# Point mutations in a nanobody directed against a Planctomycetia acylphosphatase

The target is an acylphosphatase from Planctomycetia.

Target sequence: MQRQEVFFSGRVQGVGFRYTTRSIAARYAVTGYVENLPDGRVHMIAEGEPAEVKAFVRAVADEMQPNITDMKTDARAANGEFAGFTIRT

Starting nanobody, numbered sequentially along the chain: QVQLQESGGGLVQPGGSLRLSCAASGSFDNLISVGWYRQDPGKGRELVALINYAGRTLYAGSVKGRFTISRDNAKNTVYLEMSSLKPEDTAVYYCNAVFYDVYDRDLQFWGQGTQVTVSS

Computed backbone of the complex, before any changes:
Amino acid sequence: MQRQEVFFSGRVQGVGFRYTTRSIAARYAVTGYVENLPDGRVHMIAEGEPAEVKAFVRAVADEMQPNITDMKTDARAANGEFAGFTIRT
Amino acid sequence: QVQLQESGGGLVQPGGSLRLSCAASGSFDNLISVGWYRQDPGKGRELVALINYAGRTLYAGSVKGRFTISRDNAKNTVYLEMSSLKPEDTAVYYCNAVFYDVYDRDLQFWGQGTQVTVSS
Repeated sequence: MQRQEVFFSGRVQGVGFRYTTRSIAARYAVTGYVENLPDGRVHMIAEGEPAEVKAFVRAVADEMQPNITDMKTDARAANGEFAGFTIRT
Repeated sequence: QVQLQESGGGLVQPGGSLRLSCAASGSFDNLISVGWYRQDPGKGRELVALINYAGRTLYAGSVKGRFTISRDNAKNTVYLEMSSLKPEDTAVYYCNAVFYDVYDRDLQFWGQGTQVTVSS
């Protein structure tokens, strides 16, 4: 299993980004969360099979593409700590 | 309020099989996912297997090919079929269910756990 940590920059807060991400996550076998950061970015952690996580992250980026000006990703081994895929506030 | 009740744990020999059940006392309406987690002595709790609302499944690498998760929506029950059990599978197994409510808040519920012991 892989973990991806993703930071989205742009007009990403106040536009339904987190709710859209959770809706997309239902179509993938992923766990983790999405949250707004105080600096205006959206932060996401996703864990799952490498191909599934990659497809999930791409689906989020494609759906929110008009709002995204920059996207930073870090991949590492998963530890299986998350229950479902949730929104954090 | 959803309550989760695990059953099916016990003592088995290596190579044996068990079926865990997790029965929910409430509706699976608004389900995000349901799954099984375990806690080994000296380790944190880890994902074993998960099935989401759309039926997508996720397995820990250590159990892939040996364990199968399934869900019976009519009975509000999730199962873990465990085969080719190893001493390393010894743990307390917890059922978890995650829902969203009408206010888009995520709600999590955990069972009390069931002991699985694999010993020669």

All structures here are computed, and every effect on binding is a prediction rather than a measurement.

## 1. Arg56Tyr

The mutation Arg56Tyr, in the nanobody's CDR2, is predicted to weaken binding greatly. In the starting design, Arg56 lies against target Tyr28 and Ala29 and forms a salt bridge with target Glu52. The mutant has no reliably modelled position on the target, so its contacts are unknown. A rigid, neutral ring is probably a poor substitute for a flexible, positive side chain near a carboxylate. The starting design remains the running best.

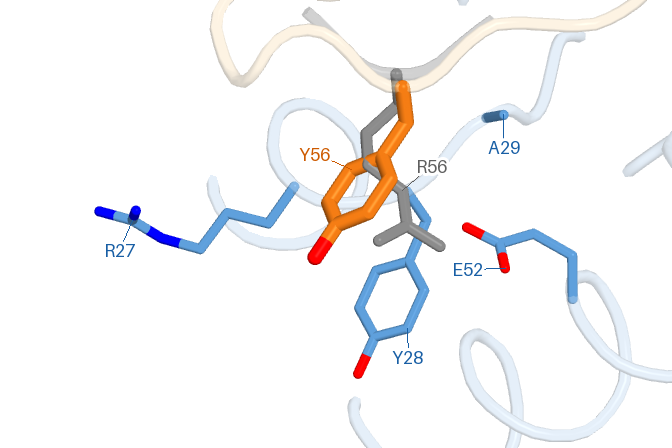
Arg56Tyr beside target Arg27, Tyr28, Ala29 and Glu52, with the old side chain in gray, the new one in orange and target residues in blue. Here and below, any dashes link polar atoms that lie close in one sampled model; some don't hold up in repeat predictions, and the text doesn't count them.

## 2. Tyr100Leu

Tyr100Leu, in CDR3, leaves predicted binding essentially unchanged. The tyrosine rests against Arg22 on a target helix, and the leucine does likewise. This contact therefore seems to need neither an aromatic ring nor a hydroxyl group, perhaps because an aliphatic side chain can also meet the hydrocarbon stem of an arginine. The mutation is not carried forward.

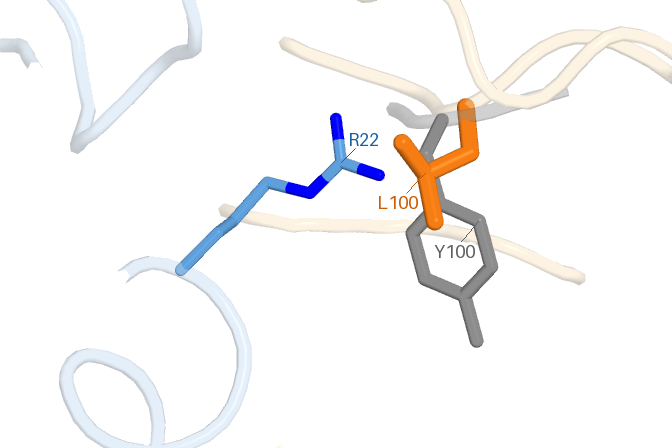
Tyr100Leu next to target Arg22.

## 3. Asp106Arg

Reversing a CDR3 charge with Asp106Arg is predicted to weaken binding severely. Asp106 forms a salt bridge with target Arg22, sits against that residue and target Thr86, and hydrogen-bonds to the backbone of target Ile87. No dependable complex emerges for the mutant. Arginine would put a positive charge beside another and remove a compact hydrogen-bond acceptor, either of which could explain the loss. The aspartate stays.

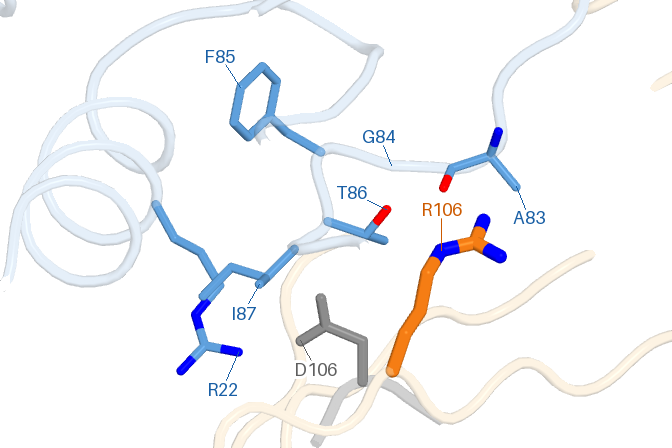
Asp106Arg laid onto the earlier design's pose, with target Arg22 and Ala83 through Ile87.

## 4. Arg56Leu and Tyr59Trp

Together, the CDR2 mutations Arg56Leu and Tyr59Trp are predicted to weaken binding. Leucine cannot reproduce the arginine's salt bridge to target Glu52, while tryptophan enlarges a side chain that only grazes target Met1 and Glu49. The mutant's placement is uncertain. The missing charge is a plausible cause, but the effects of the two mutations cannot be separated, and neither is kept.

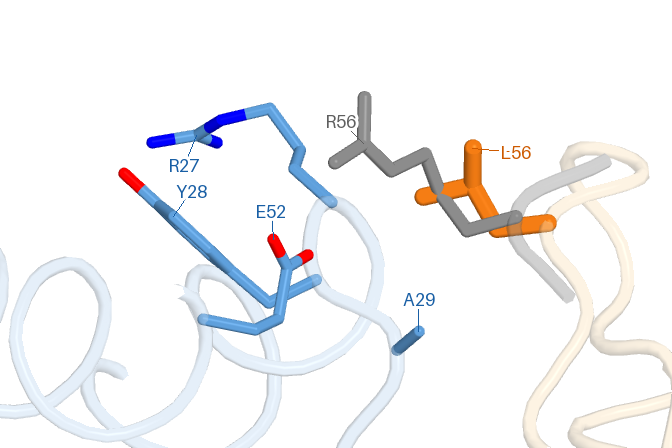
Arg56Leu with target Arg27, Tyr28, Ala29 and Glu52.

## 5. Ser33Thr and Tyr59Phe

Pairing Ser33Thr in CDR1 with Tyr59Phe in CDR2 is predicted to weaken binding sharply. Both mutations are conservative, one adding a methyl group and the other removing a hydroxyl. Ser33 only brushes target Gly84, and Tyr59 is equally marginal against target Met1 and Glu49. These faint contacts do not explain so large a loss, and the mutant gives no trustworthy pose to inspect. Both mutations are dropped.

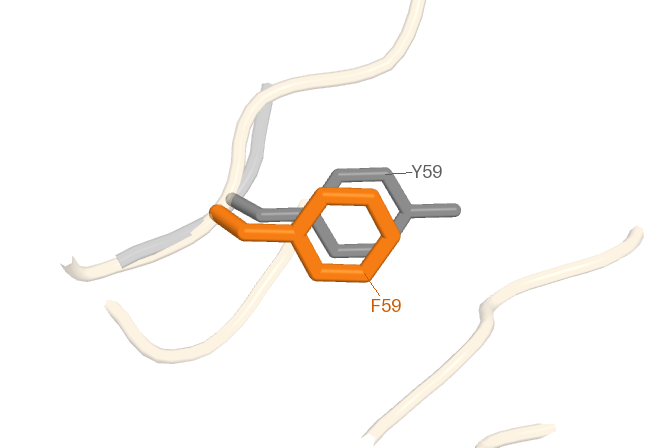
Tyr59Phe, with no target residue near enough to be drawn.

## 6. Asp106Tyr

Much weaker binding is predicted for Asp106Tyr. The mutant cannot be placed with confidence, but a neutral tyrosine cannot form the aspartate's salt bridge with target Arg22, and its ring may fit poorly beside target Thr86 and the Ile87 backbone. Since both a neutral and a positive replacement fare badly, charge repulsion alone is an insufficient explanation, and the small carboxylate itself appears valuable. Asp106 is retained.

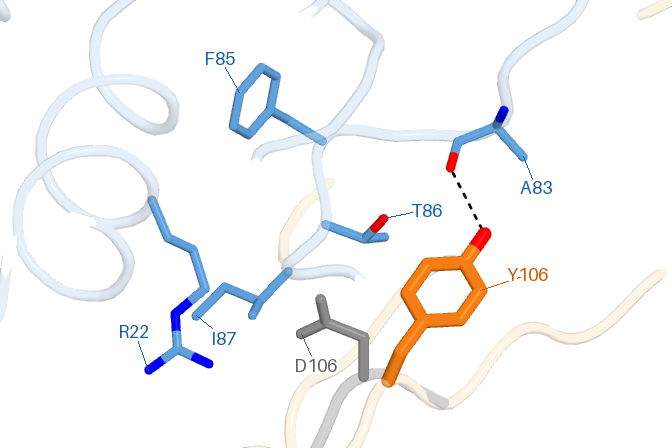
Asp106Tyr among target Arg22, Ala83, Phe85, Thr86 and Ile87.

## 7. Arg56Tyr and Val98Asn

Combining Arg56Tyr with the CDR3 mutation Val98Asn is predicted to weaken binding greatly. Val98 makes a nonpolar contact with target Ala83, for which a polar amide seems less suitable, and the tyrosine again removes the charge facing target Glu52. The resulting binding geometry is unresolved. Because Arg56Tyr is already very unfavorable alone, this mutant says little about position 98, and the running best is unchanged.

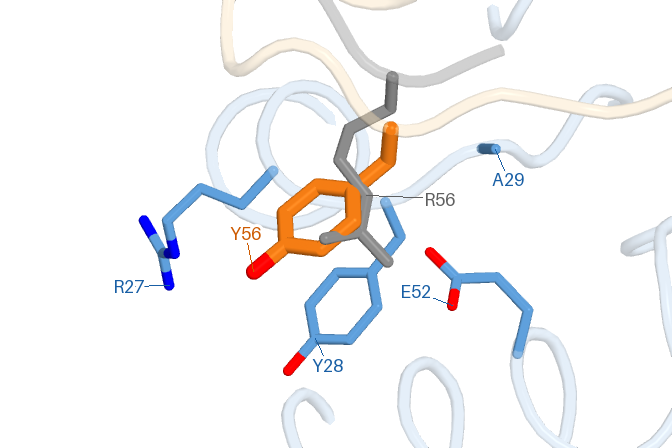
The Arg56Tyr mutation of the double mutant, near target Arg27, Tyr28, Ala29 and Glu52.

## 8. Leu58Phe and Tyr100Glu

With Leu58Phe in CDR2 and Tyr100Glu in CDR3, predicted binding weakens drastically. Leu58 nestles against target Met1, Ala29 and Gly48, where a phenyl ring may be too bulky. Glutamate could in principle pair with target Arg22, which Tyr100 contacts, but it adds negative charge to a binder loop already carrying Asp104 and Asp106. No reliable pose is available, and neither mutation can be singled out. Both are discarded.

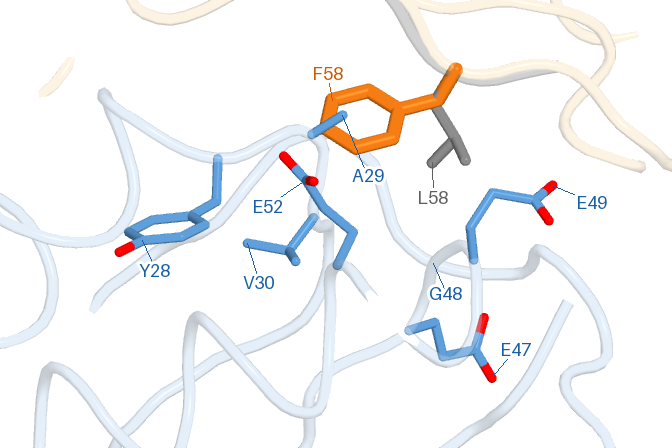
Leu58Phe superimposed on the earlier design's pose, with target residues including Tyr28, Ala29, Glu47, Gly48 and Glu49.

## 9. Tyr100Val

Tyr100Val is predicted to strengthen binding. Whereas the tyrosine lies against target Arg22, the shorter valine hardly reaches it, so added contact does not account for the gain. A compact, beta-branched residue may instead favor a suitable CDR3 conformation, or leave more room for the target arginine to meet the binder's aspartates. This mutant becomes the running best.

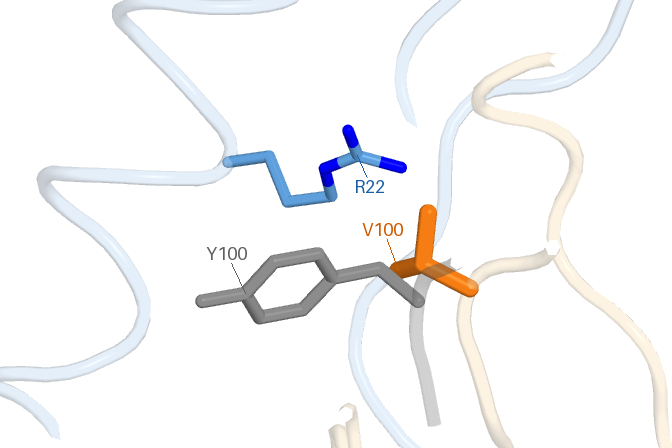
Tyr100Val alongside target Arg22.

## 10. Arg56Ser

Shortening residue 56 through Arg56Ser is predicted to weaken binding. In the running best, the arginine contacts target Tyr28 and pairs with target Glu52. Serine gives up both interactions and touches target Ala29 instead, while binder Val100 settles against target Arg22. These new contacts apparently fail to compensate for the loss of a long, positive side chain, and the mutation is set aside.

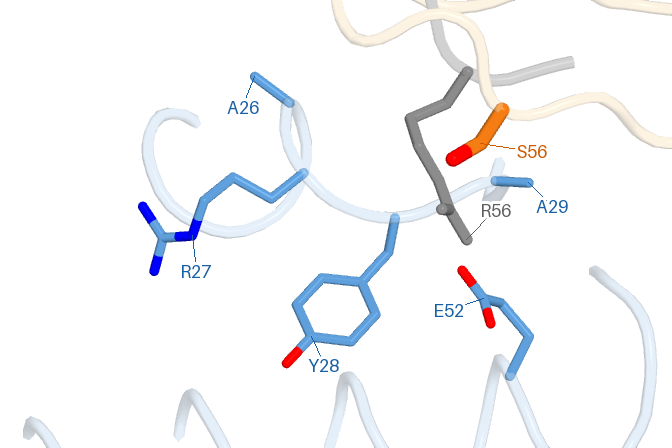
Arg56Ser with target Ala26 through Ala29 and Glu52.

## 11. Tyr53Ser

Stronger binding is predicted for Tyr53Ser, in CDR2. The tyrosine has no persistent contact with the target, and the serine only skims target Ala26, so direct contacts offer little explanation. Removing the ring might ease the approach of neighboring binder Asn52, which hydrogen-bonds to the target backbone at Ala26 and Tyr28. Ser53 joins Val100 in the running best.

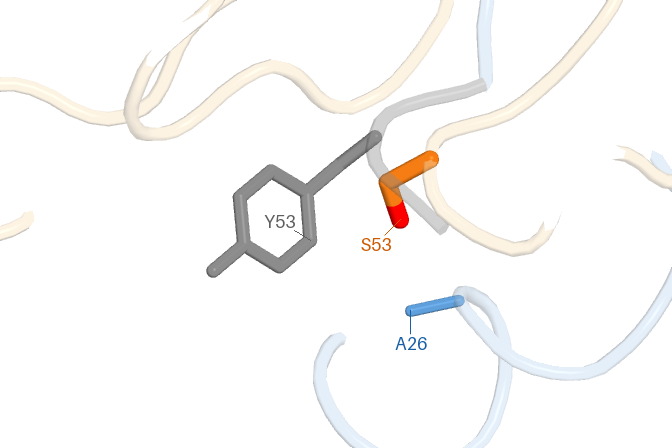
Tyr53Ser near target Ala26.

## 12. Ser33Leu

The CDR1 mutation Ser33Leu is predicted to weaken binding severely. Serine sits just within reach of target Gly84, whereas the leucine mutant has no well-defined place on the target. A light contact need not imply spare room, and a larger side chain may crowd this target loop or the binder's own loops. That reading is also compatible with the earlier double mutant containing Ser33Thr. Ser33 is kept.

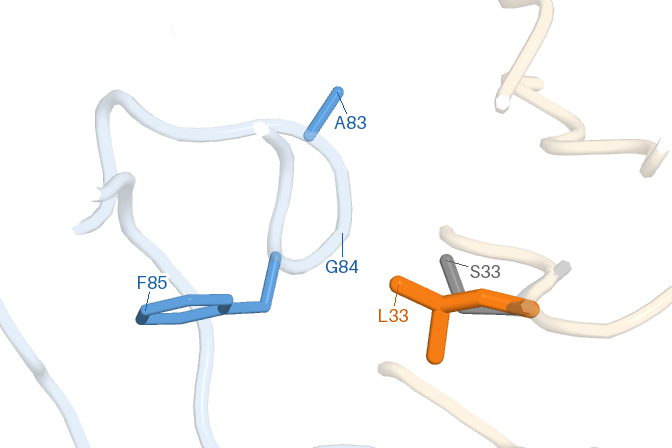
Ser33Leu overlaid on the earlier design's pose, beside target Ala83, Gly84 and Phe85.

## 13. Leu58Ser

Predicted binding becomes far weaker with Leu58Ser. The leucine provides a hydrophobic surface for target Met1, Ala29 and Gly48, which a small, polar serine is unlikely to cover, although the mutant's own contacts cannot be established. This single mutation shows the position's sensitivity more directly than the double mutant containing Leu58Phe. The running best keeps its leucine.

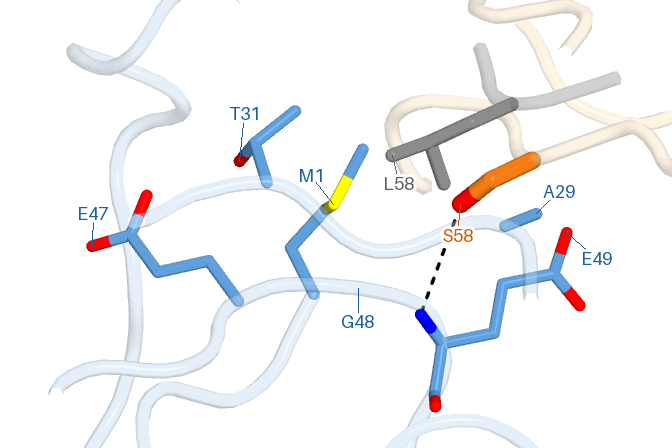
Leu58Ser among target Met1, Ala29, Thr31, Glu47, Gly48 and Glu49.

## 14. Thr57Pro

Thr57Pro, in CDR2, is predicted to weaken binding. Threonine and proline both make only glancing contact with target Ala29, but the adjacent binder Arg56 loses its packing against that alanine. Proline restricts the backbone and lacks an amide hydrogen, so it may distort this segment and displace its neighbor. The mutation is not adopted.

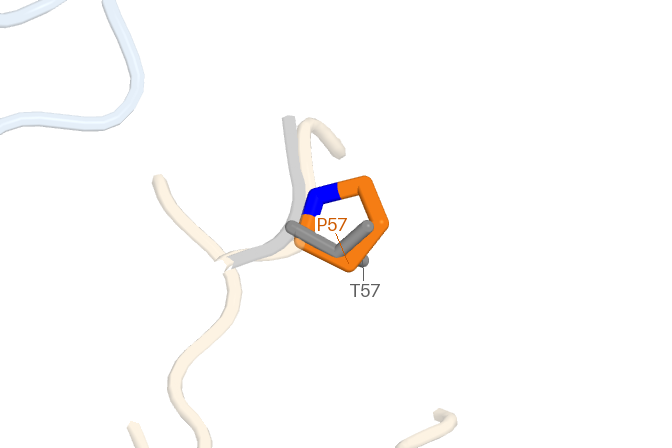
Thr57Pro, with no target residue close enough to appear.

## 15. Arg56Lys and Thr57Ile

The adjacent mutations Arg56Lys and Thr57Ile are predicted to strengthen binding. Arg56 contacts target Ala29 and forms the salt bridge with target Glu52; lysine lacks that bridge but lies along target Arg27, Tyr28 and Ala29. Isoleucine, like threonine, only grazes target Ala29. Elsewhere, a backbone hydrogen bond between binder Asp104 and target Arg22 disappears.

The gain could reflect the lysine's broader packing or an effect of isoleucine on the local backbone, and this mutant alone cannot distinguish them. Both mutations enter the running best.

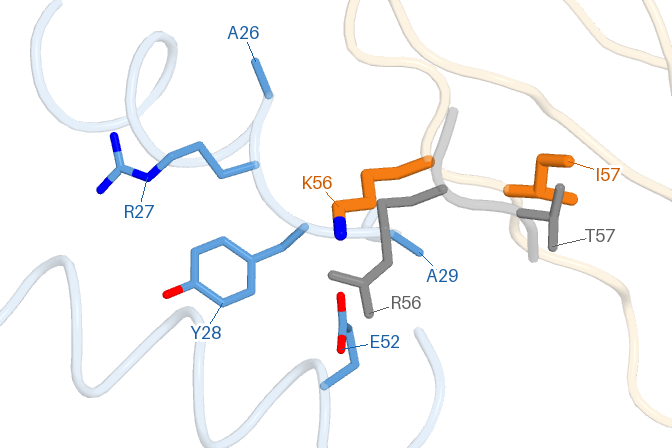
Arg56Lys and Thr57Ile with target Ala26 through Ala29 and Glu52.

## 16. Val100Tyr

Restoring the original CDR3 residue with Val100Tyr is predicted to weaken binding greatly. In this background, both valine and tyrosine rest against target Arg22. The differences lie elsewhere: binder Ser33 gains a hydrogen bond to the backbone of target Gly84, while binder Leu58 loses contact with target Ala29. The larger ring may therefore shift how the whole nanobody sits. Val100 stays.

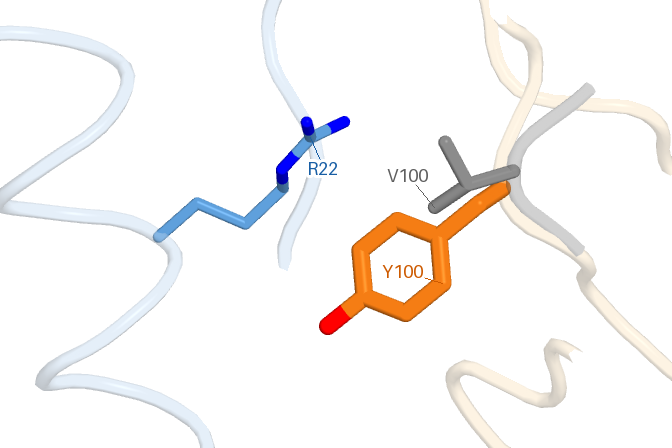
Val100Tyr beside target Arg22.

## 17. Val34Met

Val34Met, in CDR1, makes no appreciable difference to predicted binding. Neither side chain maintains contact with the target, as expected at a position that usually faces the nanobody core. Binder Leu50 loses its contact with target Thr31 at no evident net cost. The running best retains Val34.

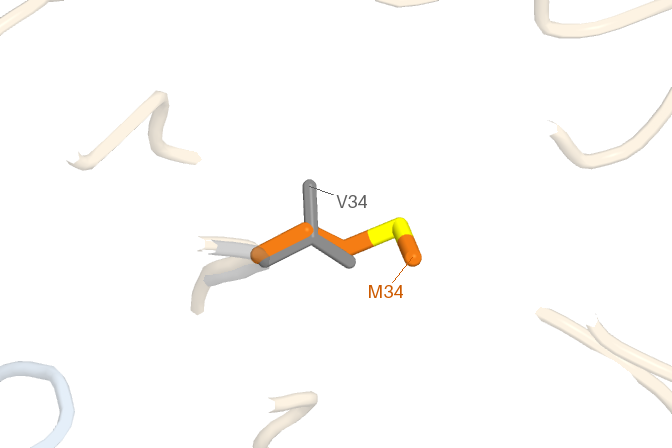
Val34Met, with no target residue within drawing range.

## 18. Lys56Arg

Predicted binding stays about level with Lys56Arg. Lysine lies along target Arg27, Tyr28 and Ala29; arginine keeps the Tyr28 and Ala29 contacts, hydrogen-bonds to the Arg27 backbone and recovers the salt bridge with target Glu52. The extra polar interactions bring no net benefit, possibly because they replace interactions with water. Since the two basic residues perform alike beside Ile57, the earlier paired gain probably owes more to Thr57Ile. Lys56 is retained.

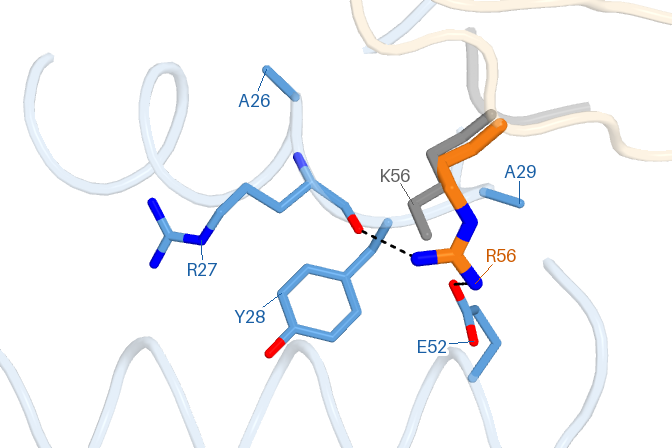
Lys56Arg with target Ala26 through Ala29 and Glu52.

## The final design and what the target favors

The best design overall carries Tyr53Ser, Arg56Lys, Thr57Ile and Tyr100Val. It is predicted to bind far more strongly than the starting nanobody, and its interface is modelled with confidence.

Final sequence: QVQLQESGGGLVQPGGSLRLSCAASGSFDNLISVGWYRQDPGKGRELVALINSAGKILYAGSVKGRFTISRDNAKNTVYLEMSSLKPEDTAVYYCNAVFVDVYDRDLQFWGQGTQVTVSS

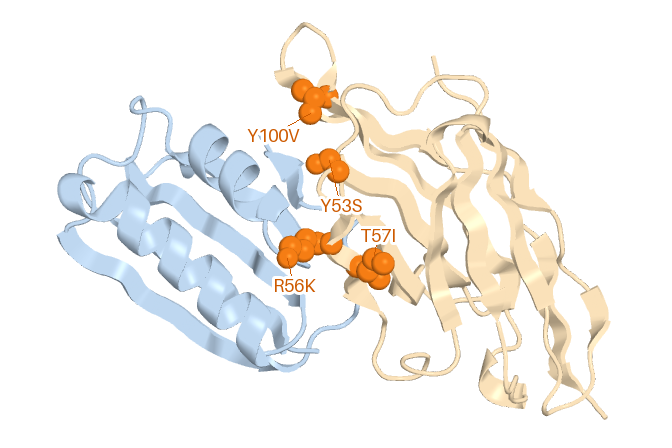
The final complex, with the target in pale blue, the binder in pale orange and side chains that differ from the start as orange spheres.

The predictions favor a binder that meets target Arg22 with acidic side chains. Binder Asp104 and Asp106 both form salt bridges with it, with Asp104 also touching target Tyr19 and Asp106 engaging target Thr86 and the Ile87 backbone. Nearby, compact valine is preferred to tyrosine at binder position 100.

In CDR2, the predictions favor a medium-sized hydrophobic residue, Leu58, against target Met1, Ala29 and Gly48, and a long, positive side chain, either lysine or arginine, at position 56. Serine at 53 and probably isoleucine at 57 help despite making little direct contact.

The rest of the modelled interface is never tested in isolation. Binder Tyr37 and Leu47, both in the framework, combine packing with hydrogen bonds to the target backbone at Phe82 and Gly80, respectively. Binder Asn52 bonds to the backbone of target Ala26 and Tyr28, while binder Leu50 and Val98 cover target Thr31 and Ala83.

The changes to avoid, on these predictions, are replacing the binder's Asp106 with a large basic or aromatic residue, neutralizing position 56, making position 58 small and polar, adding bulk at 33, placing proline at 57 and returning tyrosine to 100.